# Designing a minibinder against D-alanyl-D-alanine dipeptidase

The starting design is a 63-residue minibinder that meets its target, D-alanyl-D-alanine dipeptidase, with three strands, a helix and nearby loops.

Target sequence: MPDKQQLIHITPETHRVELDLAYATANNFTGKPIYKEAHCLLLAPAEAGLRKAVELADSIGMKLRIFDAYRPPQAQQVLWDFLPDPTFIAELGRGSNHSRGTALDLTLIDSNGEALDMGTGFDAMVKESEHFHKGLPQHVQRNRLLLLGIMHAAGFTHIASEWWHYEIPGSRALPIIDNSESGPLKLM

Starting binder: MPPARLWVPAKGIFIVRVGDRRYLFRARSPREDERQLRLYRRYYRDPLRLYRILSRRFEPREV

The predicted pose of the binder on its target:
Amino acid sequence: MPDKQQLIHITPETHRVELDLAYATANNFTGKPIYKEAHCLLLAPAEAGLRKAVELADSIGMKLRIFDAYRPPQAQQVLWDFLPDPTFIAELGRGSNHSRGTALDLTLIDSNGEALDMGTGFDAMVKESEHFHKGLPQHVQRNRLLLLGIMHAAGFTHIASEWWHYEIPGSRALPIIDNSESGPLKLM
Amino acid sequence: MPPARLWVPAKGIFIVRVGDRRYLFRARSPREDERQLRLYRRYYRDPLRLYRILSRRFEPREV
């Protein structure tokens, strides 16, 4: 299948987002940067969706903070090598939609510059991170629904297991973009 | 010194950074997992406090 659009560079200046690219710094569970360069990259459909999501968040006095976007498939191997846990085996086989350039991990930031309480931390692999988990406090449910509403209205869909993850519908049909194919802004 | 940070990279596994050091807590049973998760739900926004409580009750491994 032909498809590949070039990955688009996302910056705070061009897209009015905050970046906290967890794998571009030591501030991740491995303790080491996985990316050599701190670039936030997305394919055109996701870049357009992000611009809409920023407008919607802005309309209610909020900002988006991005934790991850395009993730070279080589990074998945690094994560497995650090923590060889059965939960990672399926990801290595299927490939991540982050590596297809159409997925984002993100949260909402309020007018005071504080991240909304989402009930669990980014990348917390617990059942409480699932959308609509019954045990969540009401304010957490409202905050998650706010992000959900913004991202769906912007053309993304969620996945059941991760409140922070959003992707363009049909992402699974797109090819994995290898680090060598990611354009001039190489992460790895 | 950066603030303490907390990660839950897989089921039953917590990693907490305190200062320049990282500590892994692995639940050894479903019961331990439940006990650790109750503490996580209460303290996940205060990683240093969670680390102190977990360290008194469970054996960390520096990573």
């Amino acid at each position: 299948m032909p498809d590949k659009q070039q990955l688009i560079h996302i910056t705070p200046e061009t897209h009015r987002v905050e970046l906290d690219l967890a794998y571009a710094t030591a501030n991740n569970f491995t303790g080491k940067p996985i990316y050599k360069e701190a670039h936030c990259l997305l394919l055109a459909p996701a870049e357009a969706g992000l611009r809409k999501a920023v407008e919607l968040a802005d309309s209610i006095g909020m900002k988006l903070r991005i934790f991850d976007a395009y993730r070279p498939p080589q990074a998945q191997q690094v994560l497995w090598d650090f923590l060889p846990d059965p939960t990672f085996i399926a990801e290595l086989g299927r490939g991540s939609n982050h590596s297809r350039g159409t997925a984002l991990d993100l949260t909402l930031i309020d007018s005071n510059g504080e991240a909304l309480d989402m009930g669990t931390g980014f990348d917390a692999m617990v059942k409480e991170s699932e959308h609509f988990h019954k045990g969540l406090p009401q304010h957490v449910q409202r905050n998650r629904l706010l992000l959900l509403g913004i991202m769906h209205a912007a053309g993304f869909t969620h996945i059941a297991s991760e409140w922070w993850h959003y992707e363009i519908p049909g992402s699974r049909a797109l090819p994995i973009i290898d680090n060598s194919e990611s354009g001039p802004l190489k992460l790895m | 010194m950066p603030p303490a940070r907390l990660w839950v990279p897989a089921k039953g596994i917590f990693i907490v950074r305190v200062g320049d050091r990282r500590y892994l807590f692995r639940a050894r049973s479903p019961r331990e997992d439940e006990r650790q998760l109750r503490l996580y739900r209460r303290y996940y926004r205060d990683p240093l406090r969670l680390y102190r409580i977990l360290s008194r009750r469970f054996e960390p491994r520096e990573v």

All structures and binding effects described here are computed, and only experiments could confirm them.

On the strand side, binder Trp7, Pro9 and Ile15 gather around target Phe29, with Pro9 and Ile13 also resting on target Leu83. Binder Val8 forms a backbone-to-backbone hydrogen bond with target Met125. The binder's helix and the loop after it follow the target from Asp117 to Glu128, with salt bridges at both ends of that stretch.

Each trial mutates the best design so far and is compared with it.

## Trial 1: p.Ile15Leu + p.Arg22Lys + p.Tyr44Phe

Binder Ile15, on strand 2, lies against target Phe29 and Phe82. Arg22, on strand 3, touches target Gly31 and hydrogen-bonds to the backbone of Ala26 and Asn28. Loop residue Tyr44 hydrogen-bonds to target Asp117 and covers Gly119 and Thr120.

The variant is predicted to bind far worse and has no reliable placement. These conservative-looking mutations move a branch, remove a guanidinium group and delete a hydroxyl, and any of them could be responsible.

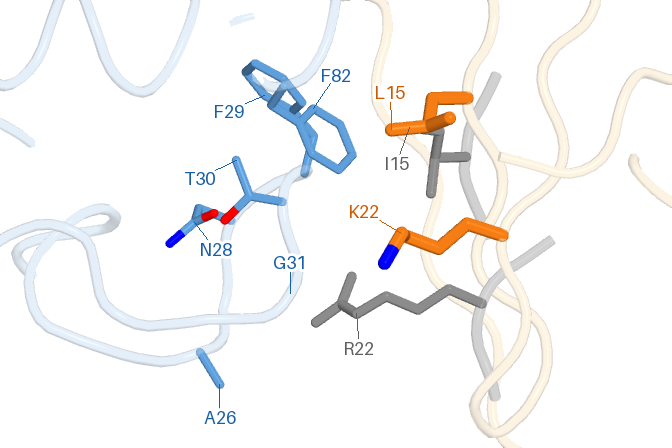
Binder p.Arg22Lys and p.Ile15Leu near target Asn28, Phe29 and Phe82, with old side chains gray, new ones orange and target residues blue. Throughout, dashed lines are the polar contacts of just the one model drawn; a bond that most other predictions lack is treated as absent in the text.

## Trial 2: p.Arg5Ala + p.Arg22Gln + p.Arg26His

Binder Arg5, on strand 1, hydrogen-bonds to target Asn27, and Arg22 to the backbone nearby. Arg26, on strand 3, only grazes target Leu83 and Asp85.

This combination scores far below the start, leaving the binding mode uncertain. Losing long hydrogen-bond donors may be the cause, though the three effects cannot be separated.

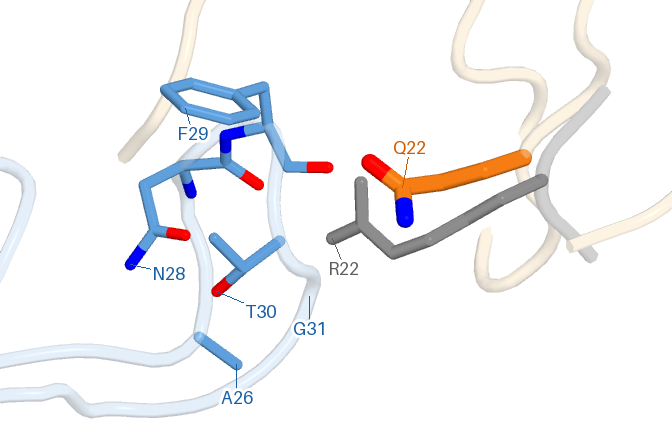
Binder p.Arg22Gln, overlaid on the earlier pose, beside target Ala26, Asn28 and Gly31.

## Trial 3: p.Tyr40Gly

In the binder's helix, Tyr40 leans on target Thr120 and hydrogen-bonds to the backbone of Gly121.

The mutation is predicted to destabilize the complex. Gly40 makes no lasting contact, and binder Arg45 stops packing against target Asp117. Glycine probably leaves this patch uncovered and may also loosen the helix.

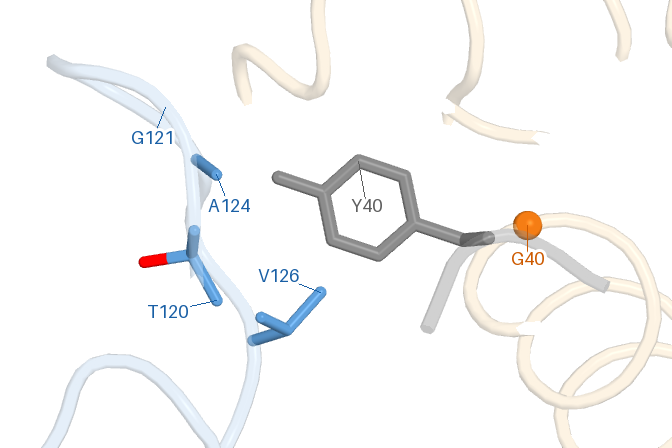
Binder p.Tyr40Gly opposite target Thr120 and Gly121.

## Trial 4: p.Arg26Tyr + p.Tyr44His

Binder Arg26 sits at the edge of target Leu83 and Asp85, while Tyr44 spans target Asp117, Gly119 and Thr120.

The pair is predicted to bind much worse. With no trustworthy pose, contacts cannot tell us which new ring is poorly tolerated, and the starting design stays in place.

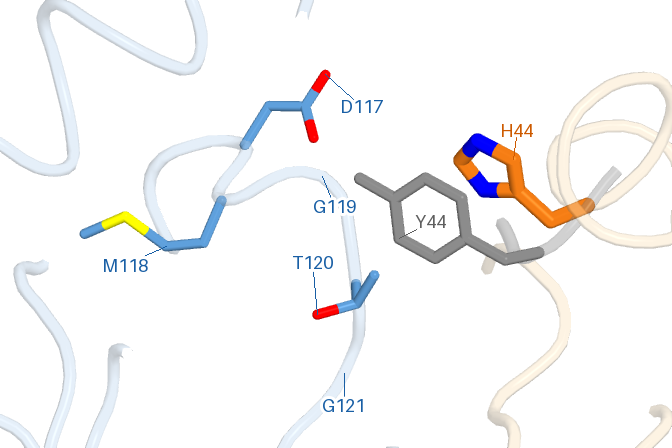
Binder p.Tyr44His beside target Asp117, Gly119 and Thr120.

## Trial 5: p.Leu37Glu + p.Tyr44Glu

Leu37, in the binder's helix, touches target Val126. Tyr44 still has its hydrogen bond to target Asp117 and its contacts with Gly119 and Thr120.

Together the mutations are predicted to stabilize the complex, and both are carried forward. Glu37 keeps the Val126 contact and reaches target Lys127, hydrogen-bonding to its backbone, despite the like charge of target Glu128 nearby. Glu44 merely brushes target Gly119.

Elsewhere, binder Val8 gains packing with target Met125, Ile13 with Asp85, and Ala10 shifts from Asp85 to Phe88. Binder Trp7 loses its packing with target Asn27, as does Arg45 with Asp117. The new backbone bond is a plausible source of the gain, but neither mutation is tested alone.

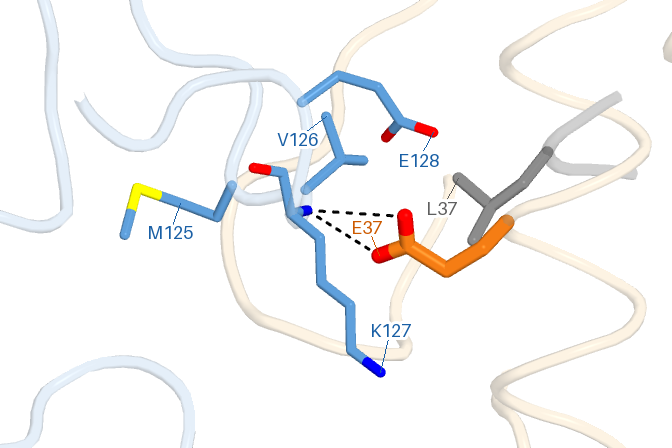
Binder p.Leu37Glu alongside target Val126, Lys127 and Glu128.

## Trial 6: p.Arg26His + p.Glu37His

Binder Arg26 now forms a salt bridge with target Asp85. Glu37 contacts target Val126 and Lys127.

The result falls far below the best design so far. His26 hardly reaches Asp85, His37 rests on target Glu128 instead, and binder Tyr40 loses its hold on target Thr120, Gly121 and Ala124. Histidine, usually uncharged, seems unable to replace either the salt bridge or the backbone bond.

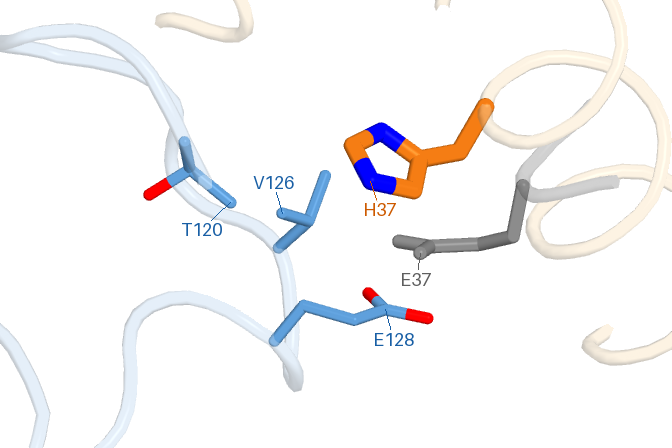
Binder p.Glu37His, with the earlier binder overlaid on the new pose, near target Val126 and Glu128.

## Trial 7: p.Ala4Pro

Ala4, on the binder's first strand, has no regular contact with the target.

Predicted binding is far worse, and no dependable pose emerges. Proline lacks an amide hydrogen and restricts the backbone, so it may distort the strand that presents binder Arg5 and Trp7.

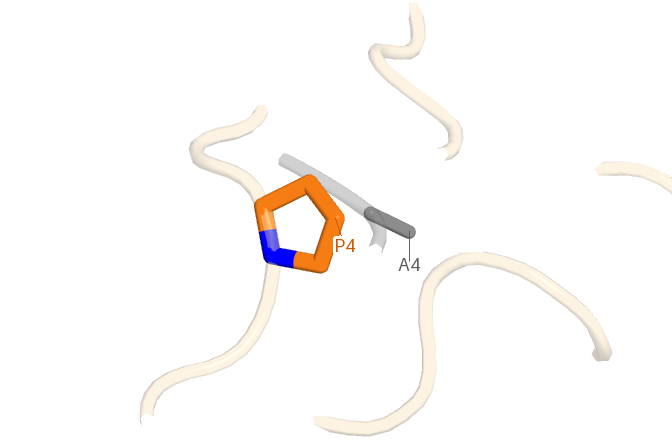
Binder p.Ala4Pro overlaid on the earlier pose, with no target residue near enough to draw.

## Trial 8: p.Glu44Gln

Binder Glu44 makes only a glancing contact with target Gly119.

This variant is predicted to bind better and becomes the best design so far. Gln44 hydrogen-bonds to the Gly119 backbone. Glutamine has much the same shape as glutamate, but it can donate a hydrogen bond and brings no negative charge toward target Asp117. Both differences probably help.

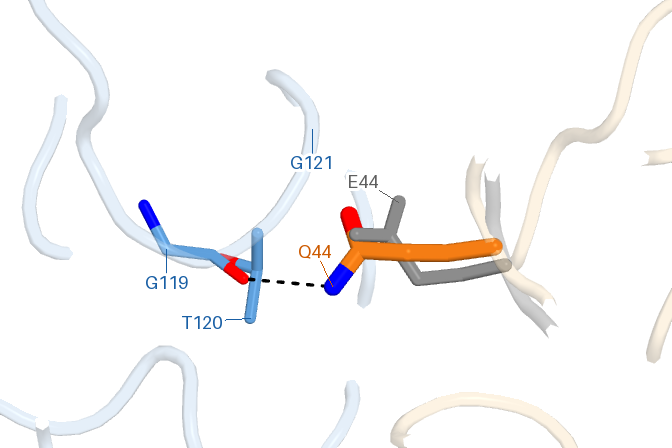
Binder p.Glu44Gln next to target Gly119, Thr120 and Gly121.

## Trial 9: p.Ala10Leu

Binder Ala10, in the loop after strand 1, lightly touches target Thr87 and Met125.

The leucine variant scores far below its parent. Leu10 settles against target Asp85, Thr87 and Phe88, but binder Val8 loses target Val126, and Glu37 no longer packs against target Lys127. The added bulk may lever the binder away from those contacts.

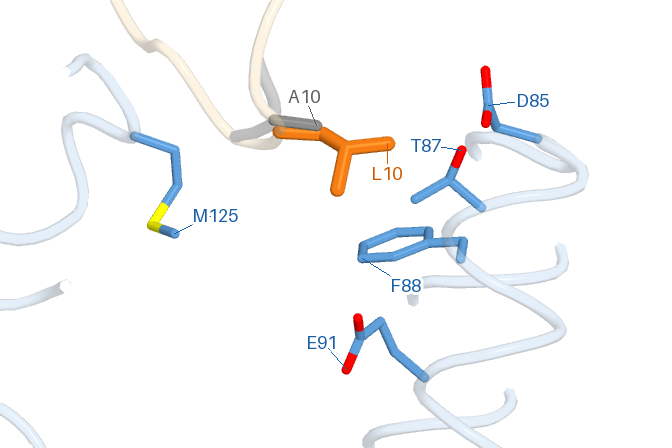
Binder p.Ala10Leu among target Asp85, Thr87, Phe88 and Met125.

## Trial 10: p.Arg5Lys + p.Gln36Phe + p.Tyr40His

Binder Arg5 hydrogen-bonds to target Asn27. In the helix, Gln36 has no persistent target contact, while Tyr40 covers target Thr120, Ala124 and Val126 and bonds to the Gly121 backbone.

The trio scores above the best design so far, so all three are kept. Lys5 preserves the Asn27 bond, and Phe36 stays clear of the target. His40 retains Thr120 and Val126 but gives up the other contacts, and binder Arg17 loses a hydrogen bond to Asn27. These changes do not explain the gain, although they suggest that a smaller ring suffices at position 40.

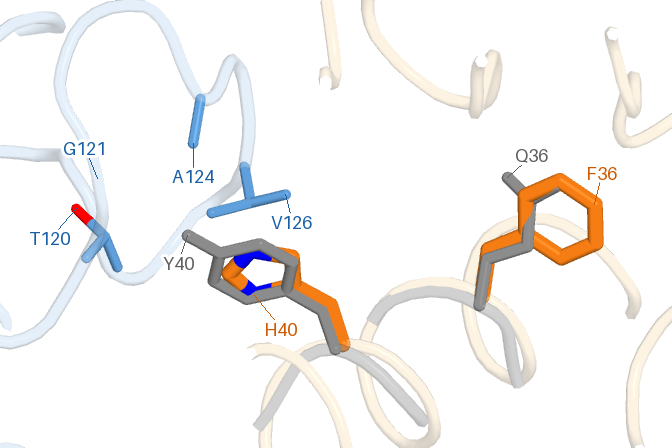
Binder p.Tyr40His and p.Gln36Phe, with target Thr120, Gly121, Ala124 and Val126.

## Trial 11: p.Lys11Gly + p.Arg17Pro + p.Arg41Tyr

Binder loop residue Lys11 skims target Thr87 and Met125, and Arg17, on strand 2, skims Asn27. Arg41, in the helix, lies against target Glu128.

These mutations are predicted to destabilize the complex severely, and the binder's position becomes uncertain. A floppier loop, a proline-disrupted strand and a lost positive charge beside Glu128 are all possible causes.

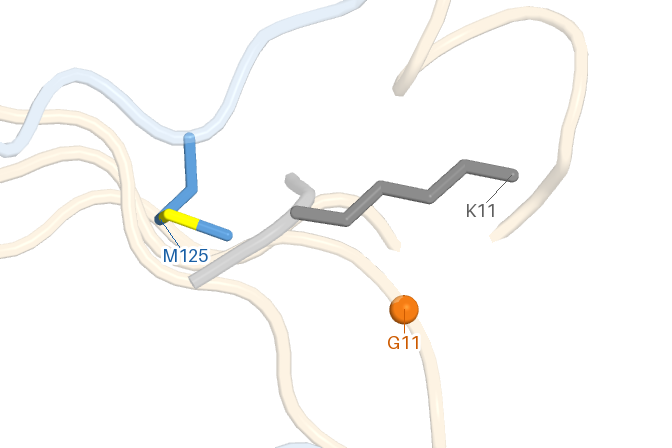
Binder p.Lys11Gly, overlaid on the earlier pose, near target Met125.

## Trial 12: p.Trp7Tyr + p.Ile13Phe

On the binder's strands, Trp7 rests on target Asn28 and Phe29, and Ile13 on target Leu83 and Asp85.

Binding is predicted to be much worse. Neither Tyr7 nor Phe13 holds a stable contact with the target. This surface appears to need particular shapes as well as hydrophobicity, though either mutation could have displaced both residues.

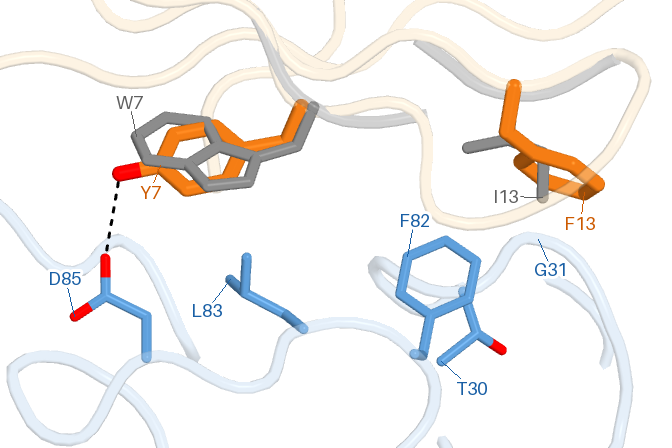
Binder p.Trp7Tyr and p.Ile13Phe, with the earlier binder overlaid on the new pose, near target Phe82, Leu83 and Asp85.

## Trial 13: p.Pro9Val + p.Val63Lys

Binder loop residue Pro9 nestles against target Phe29 and Leu83. Val63, at the C-terminus, touches target Phe82.

The double mutant lands far below the best design so far. Val9 keeps Phe29 but trades Leu83 for target Phe88, and binder Ile13 also loses Leu83. Lys63 stays on Phe82 and adds a hydrogen bond to its backbone, while binder Arg17 regains its bond to target Asn27. The extra bonds apparently cannot offset uncovering Leu83 or losing proline's rigidity.

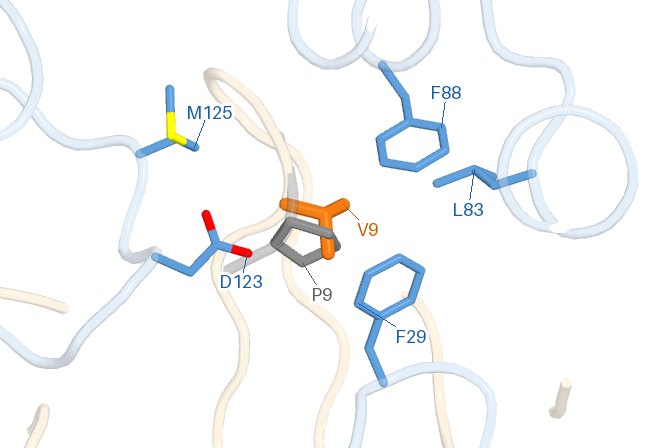
Binder p.Pro9Val beside target Phe29, Leu83 and Phe88.

## Trial 14: p.Leu24Lys

Leu24, on the binder's third strand, just reaches target Leu83.

This single mutation is predicted to bind far worse. Lys24 touches Leu83 just as faintly, and binder Val8 loses its packing with target Met125. So small a change in contacts explains little; perhaps leucine supports the binder's own hydrophobic packing.

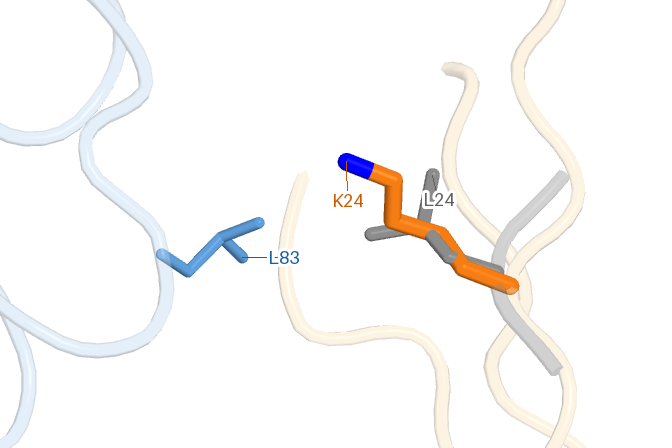
Binder p.Leu24Lys near target Leu83.

## Trial 15: p.Ile15Tyr

Binder Ile15 fits against the rings of target Phe29 and Phe82.

Tyrosine is predicted to destabilize the complex greatly, with no convincing pose remaining. Its long, hydroxyl-tipped ring probably crowds a site suited to a compact, branched side chain.

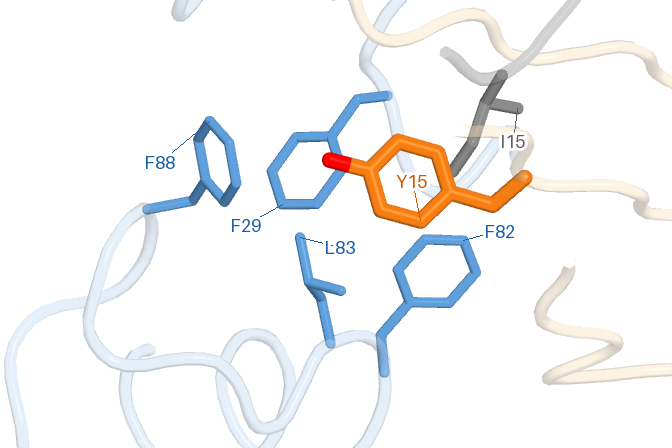
Binder p.Ile15Tyr with target Phe29, Phe82, Leu83 and Phe88.

## Trial 16: p.Arg45Lys

Binder Arg45, in the loop after the helix, forms a salt bridge with target Asp117.

The variant scores about level with the best design so far and is not adopted. Lys45 has no consistent target contact, while binder Lys11 gains a backbone hydrogen bond to target Glu91. Either the salt bridge contributes little or the new bond compensates for it.

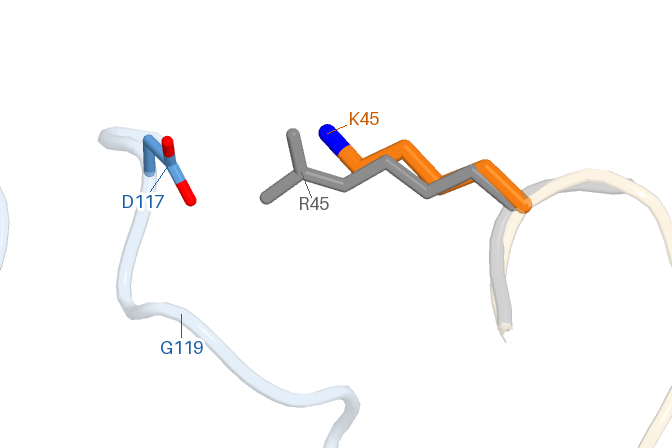
Binder p.Arg45Lys near target Asp117 and Gly119.

## Trial 17: p.Val8Leu + p.Arg26Phe

Binder Val8 lies along target Ala124, Met125 and Val126, pairing its backbone with that of Met125. Arg26 is salt-bridged to target Asp85.

The pair is predicted to bind far worse and cannot be placed reliably. Phenylalanine cannot form the salt bridge, and the longer leucine may disturb the backbone pairing, but their shares are unknown.

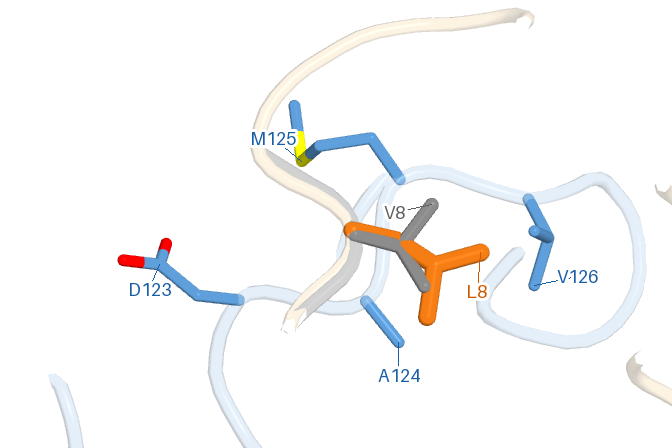
Binder p.Val8Leu alongside target Ala124, Met125 and Val126.

## The final design and what the target favors

The best design overall comes from trial 10 and carries p.Arg5Lys + p.Gln36Phe + p.Leu37Glu + p.Tyr40His + p.Tyr44Gln. It scores far above the start, with a confidently modelled interface.

Final binder: MPPAKLWVPAKGIFIVRVGDRRYLFRARSPREDERFERLHRRYQRDPLRLYRILSRRFEPREV

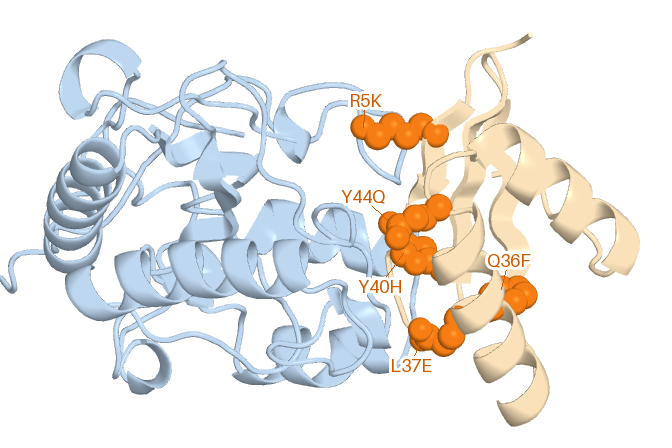
The final complex, with the target pale blue, the binder pale orange and side chains that differ from the start as orange spheres.

The predictions favor closely fitted hydrophobic side chains over target Phe29, Phe82 and Leu83, supplied by binder Trp7, Pro9, Ile13 and Ile15. They also favor keeping Val8 paired with target Met125, and a small residue at binder position 10.

Around this core, the preferred designs offer polar groups to the target's backbone: binder Arg22 to Asn28, Glu37 to Lys127 and neutral Gln44 to Gly119. A ring at binder position 40 covers target Thr120, a long donor at position 5 reaches target Asn27, and Arg26 pairs with target Asp85. The salt bridge from binder Arg45 looks more dispensable. Many of these preferences rest on combined mutations and remain tentative.

The predictions argue against extra bulk at binder positions 10 and 15, proline in the strands, glycine at position 40, lysine at position 24, and, at position 44, glutamate where glutamine will fit.